Student: The target is a GIY-YIG nuclease family protein from Sphingomonas: MTPVAEPVLSTEASSPRPKLRLDWFHLIVDASVNMDGAGVYQWSIEGKGLYVGKAKVLRKRLRDYPKNLRSMIEGRFWHGDPTKDYRPIHHQLRKAYDAEIPVVVTILETCDAAVRSERERWWITLRRREEAGGGPRVLNGS

The starting antibody Fv, numbered sequentially along its heavy (H:) and light (L:) chains, is: VH: EVQLVESGGGLVQPGGSLRLSCAASGFTLSDYDIHWVRQAPGKGLEWVAGIDLLDGATYYADSVKGRFTISADTSKNTAYLQMNSLRAEDTAVYYCARESDPPGSGVAYWGQGTLVTVSS VL: DIQMTQSPSSLSASVGDRVTITCRASQDVDDYLAWYQQKPGKAPKLLISWASHLQSGVPSRFSGSGSGTDFTLTISSLQPEDFATYYCQQDEGLPDTFGQGTKVEIK

Computed backbone of the complex, before any changes:
Amino acid sequence: MTPVAEPVLSTEASSPRPKLRLDWFHLIVDASVNMDGAGVYQWSIEGKGLYVGKAKVLRKRLRDYPKNLRSMIEGRFWHGDPTKDYRPIHHQLRKAYDAEIPVVVTILETCDAAVRSERERWWITLRRREEAGGGPRVLNGS
Amino acid sequence: EVQLVESGGGLVQPGGSLRLSCAASGFTLSDYDIHWVRQAPGKGLEWVAGIDLLDGATYYADSVKGRFTISADTSKNTAYLQMNSLRAEDTAVYYCARESDPPGSGVAYWGQGTLVTVSS
Amino acid sequence: DIQMTQSPSSLSASVGDRVTITCRASQDVDDYLAWYQQKPGKAPKLLISWASHLQSGVPSRFSGSGSGTDFTLTISSLQPEDFATYYCQQDEGLPDTFGQGTKVEIK
């Protein structure tokens, strides 16, 4: 006698995909920020540096990072192709996750979607100037 | 084998309602985004709605916002599109589709579609 | 919303021809660009993701290129099974908009 009733669409229960630890990153955002709008965000990895990104929909873009991390943990290649690699920021976040290094994401600016690329470049330029002056390492482009 | 099967399409009067179902097999629904994409007869593809089952967030095209509701029942491994206040311009084949893994470029798996006709 | 414009809207070609279809985004979408093939009465089939990544089982005569706002799908030597409608789609952000399509027909 089978001990468990299975759904009609499956033959055996399978293990769910791995769960990420609840505190792997910390989002710091002013309550007034429209997360369903466009903007520029920053990942800060304690002791490693910072990464600046942009999104047309902030909430959607930021949820992709946990999904990519989970896929990396499961050993999946980028789109199932061993000749393709995850982006450098994905690797940095994986290393931080494995080492339990604090990671923070902040919203640097909300903006009109049409100018988000220009605003991202402005912030990257600012962060690189700060790096040259002794500030945190800028991970963009590495 | 990943499969998606739509059902629930049919003929409905303007102002009416229908609920479409997307039964998933070969994967756990709650692990992936599910999207609805429609195609009016002789026309192109139009994204309609999406649900991120990791956190439950839902997203809609402006043309359907306030009238359509995407949802899921993980115990049945099935997603739904509740369509209210239907209009003639909602006439289309409705496809459900699952995001790629990893995400961020394209939807890799499609159902065969279910036809919705809105006509008096 | 990000508008996606394909050119041409349709084309006629012979088996063996090199076919090029372009897609232009109204805003920078980096490489968040997919290409689909659709035959009459069938669901779309994903051909290319991330602007240039060929999906498993898709013949190597298909290739994609571009980033930012300008993208190209190329079929290096058109085959009889390639007569179809092709769509681009951006998914850098929602809504995940499609181009209007390019119909490739037998000359």

Tutor: All structures and effects here come from computation, not from experiment.

Student: Is it true that H:T28L with H:D31Y would leave binding unaffected?

Tutor: No, predicted binding drops sharply. In CDR-H1, H:T28 has no stable contact, while H:D31 rests against R17 and makes a backbone hydrogen bond with R70 (unprefixed residues are the target's). Losing an acid between these arginines may hurt, but the variant cannot be placed reliably, and neither substitution can be singled out.

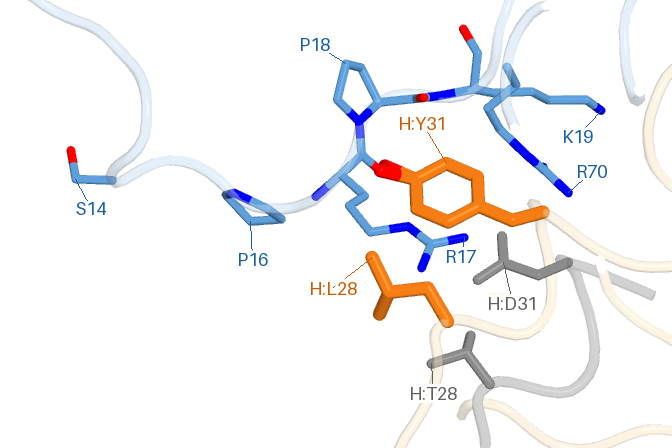
H:D31Y and H:T28L near target R17, K19 and R70, with old side chains gray, new ones orange and target residues blue. These views use one predicted model apiece and draw its polar contacts as dashes; only those that persist from model to model count as bonds in the text.

Student: Suppose H:Y32Q were present. Would the antibody become a poorer binder?

Tutor: Yes, a far poorer one is predicted. This CDR-H1 tyrosine lies against R17 and hydrogen bonds to it. Glutamine can hydrogen bond too, so the ring may be what matters, though the variant's contacts are too uncertain to confirm that.

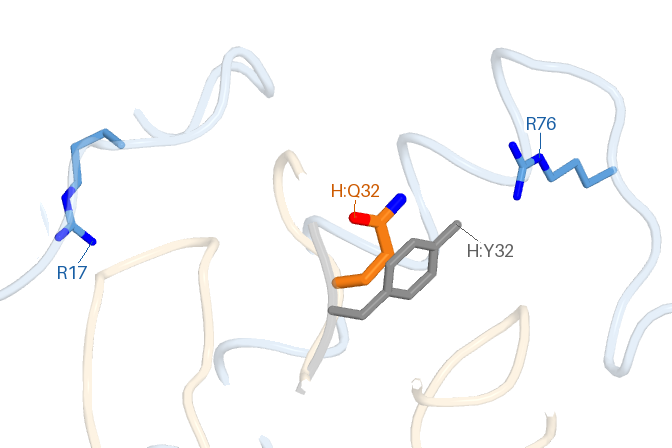
H:Y32Q with target R17 and R76.

Student: Does H:D52T with L:G93Y improve complementarity at the interface?

Tutor: No, modelled binding worsens greatly, and no dependable complex emerges. H:D52 in CDR-H2 forms salt bridges with R63 and K67, which threonine cannot do. L:G93 in CDR-L3 just grazes K56 and K60, where tyrosine might not fit. Either could be responsible.

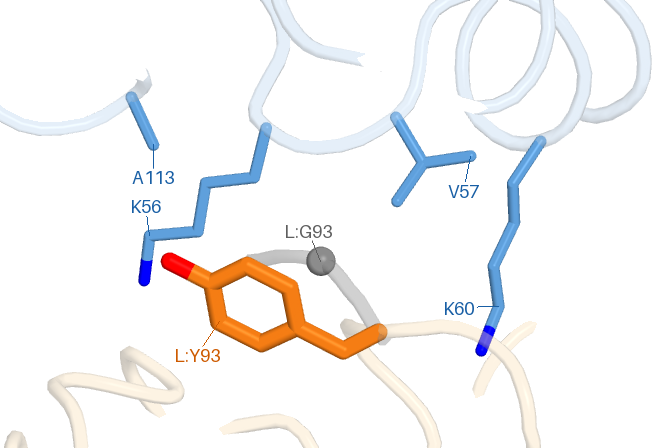
L:G93Y with target K56, V57, K60 and A113.

Student: What happens to binding in the H:S105D variant?

Tutor: It is predicted to go down. H:S105 in CDR-H3 has no consistent target partner, and the variant's placement is uncertain, so the contacts do not explain the loss.

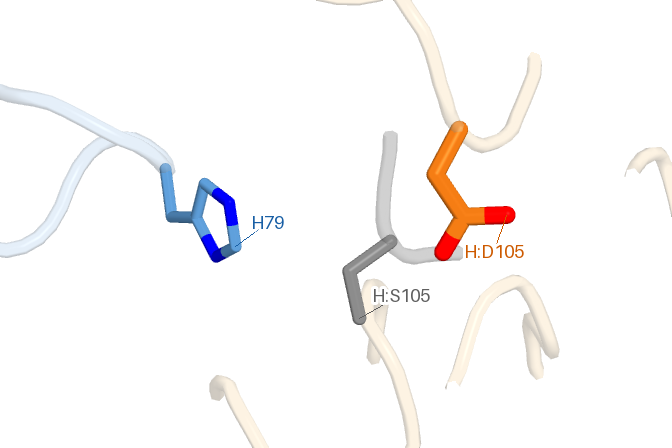
H:S105D with target H79.

Student: Is H:Y32M with H:E99T favourable or unfavourable for binding?

Tutor: Unfavourable, by prediction. The pair removes the ring that meets R17 and the CDR-H3 acid that pairs with K67. Both losses could contribute, but there is no trustworthy picture of what the replacements do. The starting design remains the parent.

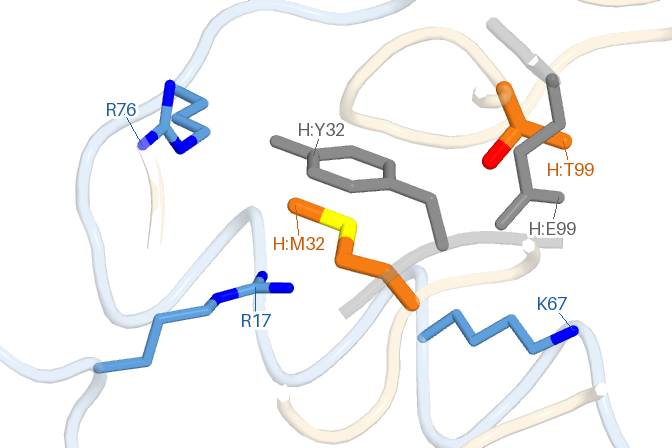
H:Y32M and H:E99T with target R17, K67 and R76.

Student: Is it true that L:D31V with L:L94M would leave binding unaffected?

Tutor: No, predicted binding rises, and this variant becomes the parent. In CDR-L1, L:D31 only brushes R87, and valine has no lasting contact. In CDR-L3, L:L94 skims V57 and K60, whereas the flexible methionine packs against K60. L:D91 also gains a salt bridge to K60.

A better fit around that lysine may outweigh the costs: H:D31 and H:Y32 lose contacts with R17, and H:D31 comes near the similarly charged E74. The credit belongs to the pair.

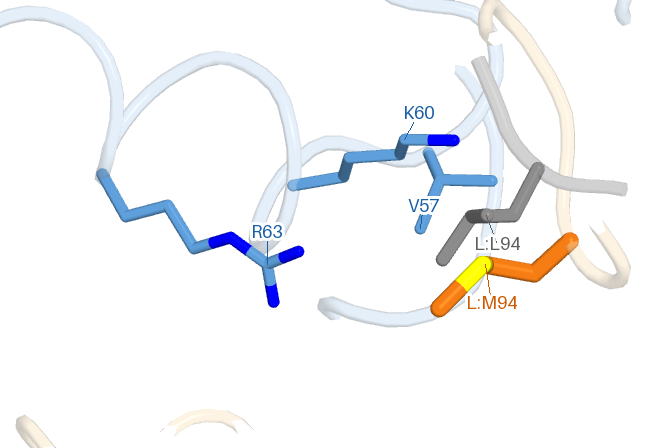
L:L94M with target V57, K60 and R63.

Student: Suppose H:A57Y and H:G104S were present. Would this be a poorer binder?

Tutor: Yes, it is expected to be much poorer. H:A57 in CDR-H2 hardly reaches R59, while tyrosine packs against it and hydrogen bonds to D36. In CDR-H3, serine trades glycine's faint contact with R61 for one with H79. The antibody also shifts: H:P102 leaves W78 and H79 for K67 and S71, and H:P103 leaves D64 for W78. Displacing these prolines may cost more than the tyrosine adds.

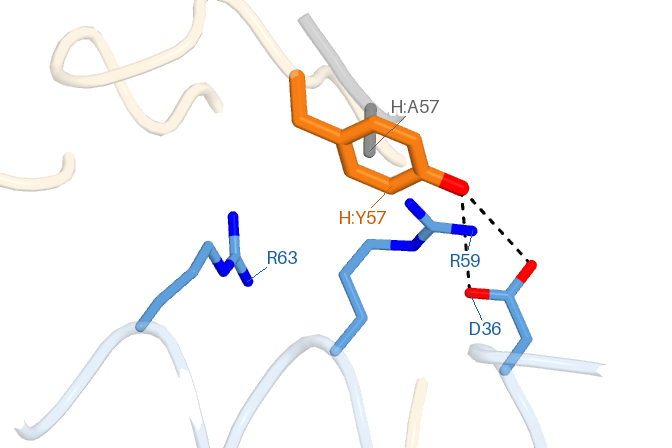
H:A57Y with target D36, R59 and R63.

Student: Does H:Y59F improve complementarity with the target?

Tutor: No, computed binding is far worse. This CDR-H2 tyrosine lightly touches R59 and R63, and phenylalanine packs more fully against both, so the contacts do not account for the result. Only the hydroxyl is removed, which suggests that a polar tip suits these charged surroundings.

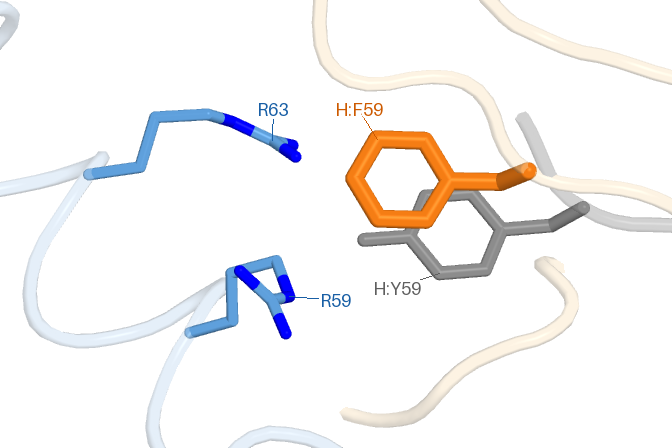
H:Y59F with target R59 and R63.

Student: What happens to binding in the variant with H:L54E and L:D30E?

Tutor: It is predicted to fall steeply. In the parent, H:L54 in CDR-H2 sits against P66, and L:D30 in CDR-L1 grazes K54. The variant has no reliable placement. Putting a charge where leucine meets a nonpolar proline is the more drastic change, but this pair alone cannot establish the cause.

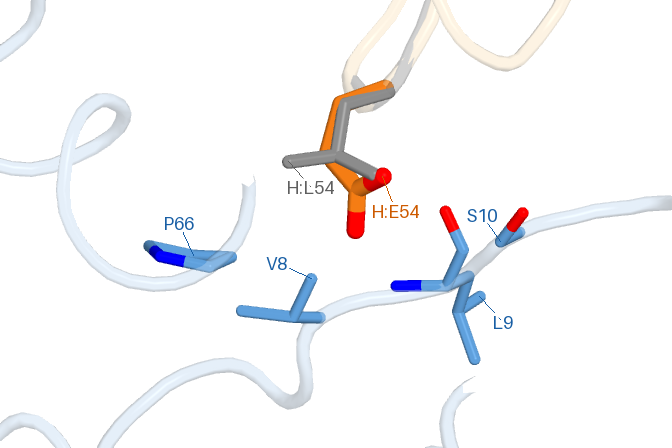
H:L54E overlaid on the parent's pose, with target V8, L9, S10 and P66.

Student: State whether H:L54E with L:E92D is favourable or unfavourable.

Tutor: Strongly unfavourable in the prediction, again with an uncertain complex. Besides removing the leucine at P66, it shortens a CDR-L3 acid that lies against K56 and forms salt bridges with R61 and R116. Suspicion falls on H:L54E, which the previous variant shares.

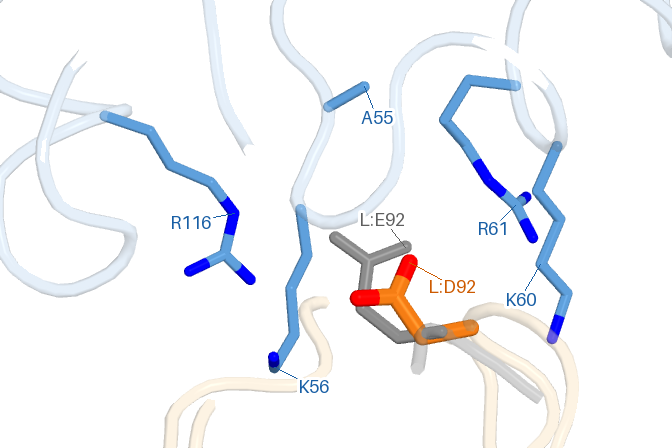
L:E92D overlaid on the parent's pose, with target K56, R61 and R116.

Student: Is it true that H:D55V with L:D30E would leave binding unaffected?

Tutor: No, modelled binding rises, and both are carried forward. H:D55 in CDR-H2 scarcely meets R59, whereas valine packs against R63, plausibly along its hydrocarbon stem. L:D30 only skims K54, but the longer glutamate packs against it and reaches R116 for a salt bridge. Either or both may drive the gain. L:D30E is evidently acceptable here, which further implicates H:L54E in the earlier loss.

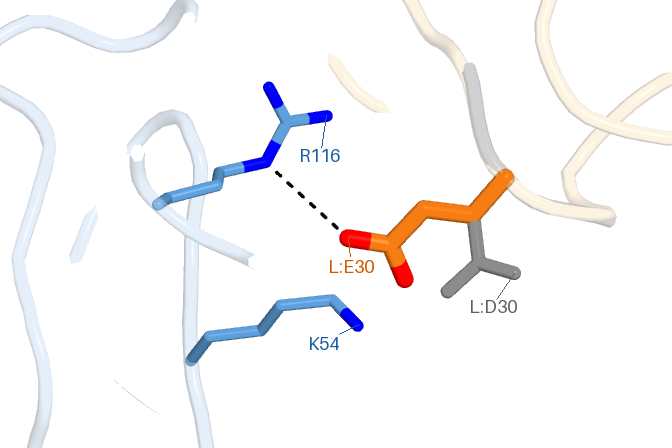
L:D30E with target K54 and R116.

Student: Suppose L:E92D alone were added. Would the antibody become a poorer binder?

Tutor: No, a better one is predicted, and it becomes the parent. Aspartate keeps the packing against K56 and the salt bridges with R61 and R116. Glutamate's hydrogen bond to the K56 backbone disappears, while L:D28 gains a backbone hydrogen bond with K56. The shorter acid may let the neighbouring loops settle better. A substitution from a losing pair can thus help when tried separately, although the parent has also changed.

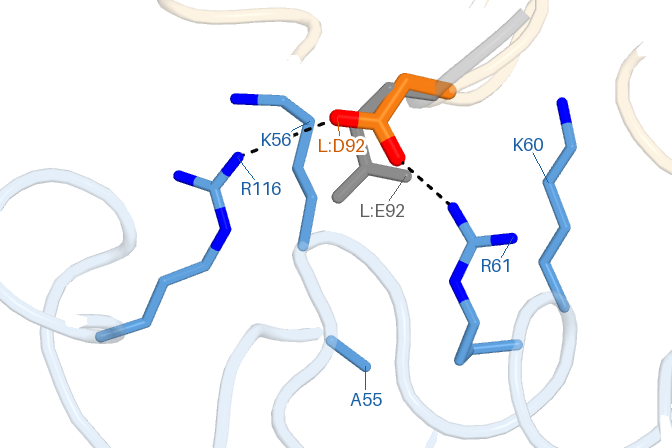
L:E92D with target K56, K60, R61 and R116.

Student: Does H:D52G improve complementarity at the interface?

Tutor: No, predicted binding worsens severely. H:D52 lies against R63 and pairs with the charges of both R63 and K67, while glycine holds no contact. H:V55 also replaces H:L54 against P66, and L:H53 loses its hydrogen bond to the H79 backbone. Together with the H:D52T variant, this suggests that the aspartate is an anchor.

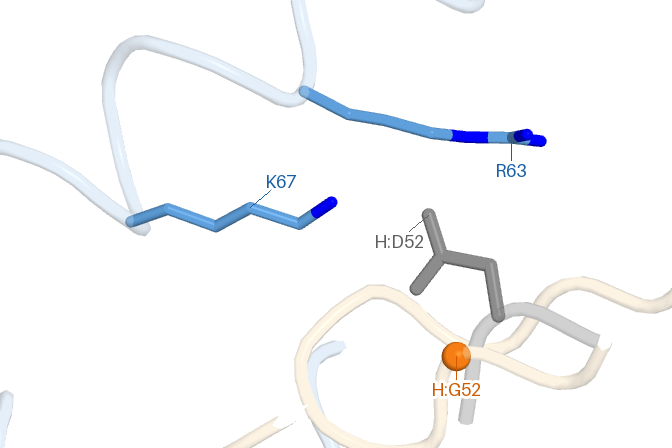
H:D52G with target R63 and K67.

Student: What happens to binding with H:L54E and H:A57Y together?

Tutor: It is expected to drop a long way. The parent's H:L54 packs against P66 and K67, while H:A57 has no regular partner. The new contacts cannot be assigned with confidence, but losing the leucine's nonpolar packing would fit the other H:L54E variants.

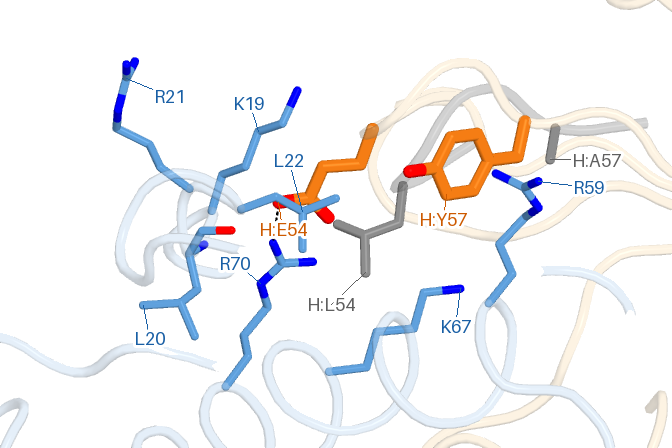
H:L54E and H:A57Y with target L22, R59, K67 and R70.

Student: State whether H:A57Y with L:D91T is favourable or unfavourable.

Tutor: Neither; it looks neutral in the prediction, so the parent stays. Tyrosine adds packing against R59 and R63 that alanine lacks. In CDR-L3, threonine keeps the backbone hydrogen bond with K60 but gives up the salt bridge. A gain and a loss may cancel, or both may be small. Either way, H:A57Y does not always bring a drop.

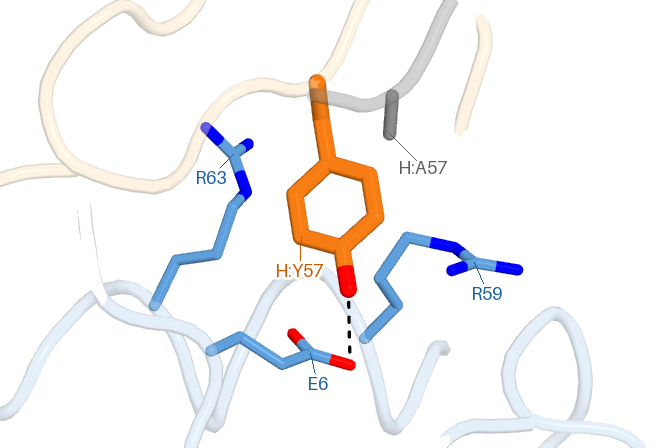
H:A57Y with target E6, R59 and R63.

Student: Is it true that H:L53P with H:L54E would leave binding unaffected?

Tutor: No, computed binding drops heavily. Neither H:L53 nor the proline engages the target, though proline could reshape CDR-H2. Glutamate exchanges leucine's packing against P66 and K67 for contact with L22 and a salt bridge to R70. The antibody shifts, with H:D31 switching its salt bridge from R17 to K19 and H:Y59 leaving R63. The new charge pairs apparently cannot make up for the original fit.

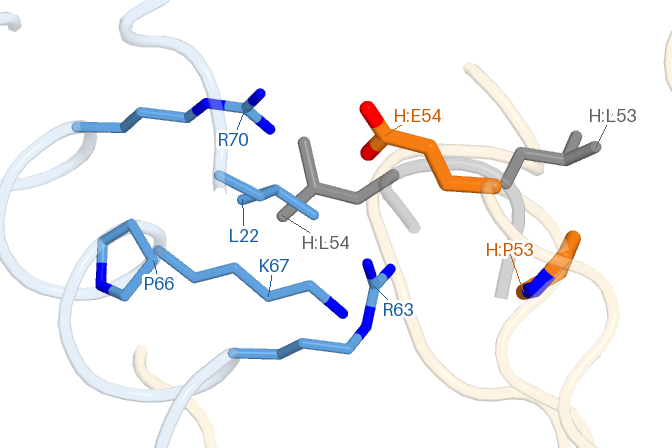
H:L54E and H:L53P with target L22, P66, K67 and R70.

Student: Which design comes out best overall?

Tutor: The one carrying H:D55V, L:D30E, L:D31V, L:E92D and L:L94M, which is predicted to bind far better than the start, with a confidently modelled interface.

Its sequence is: VH: EVQLVESGGGLVQPGGSLRLSCAASGFTLSDYDIHWVRQAPGKGLEWVAGIDLLVGATYYADSVKGRFTISADTSKNTAYLQMNSLRAEDTAVYYCARESDPPGSGVAYWGQGTLVTVSS VL: DIQMTQSPSSLSASVGDRVTITCRASQDVEVYLAWYQQKPGKAPKLLISWASHLQSGVPSRFSGSGSGTDFTLTISSLQPEDFATYYCQQDDGMPDTFGQGTKVEIK

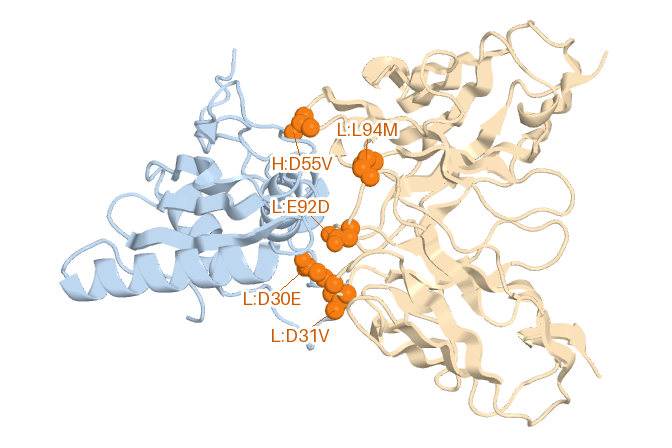
The final complex, with the target pale blue, the binder pale orange and side chains that differ from the start as orange spheres.

Student: What does this target want from a binder?

Tutor: The predictions favour well-placed acids facing its lysines and arginines. H:D52 pairs with R63 and K67, H:D33 and H:E99 with K67, and H:D101 with R76. L:D91 and L:D96 meet K60, L:D92 meets R61 and R116, and L:E30 also reaches R116. Length appears to matter, with the shorter acid preferred at L:92 and the longer one making more contact at L:30.

They also favour nonpolar packing among those charges: H:L54 against P66 and K67, H:V55 against R63, H:P103 against D64, K67 and N68, and H:P102 and L:W50 against W78 and H79. L:V31 and L:M94 are supported only as a pair, as are H:V55 and L:E30. Tyrosine is preferred over the replacements tried at H:32 and H:59.

They argue against removing the acid at H:52, and against glutamate at H:54, which fares badly with every partner tried, though it never appears alone. Extra negative charge is no general remedy, as H:S105D shows, and new contacts deserve caution when they come with a shift of the whole antibody.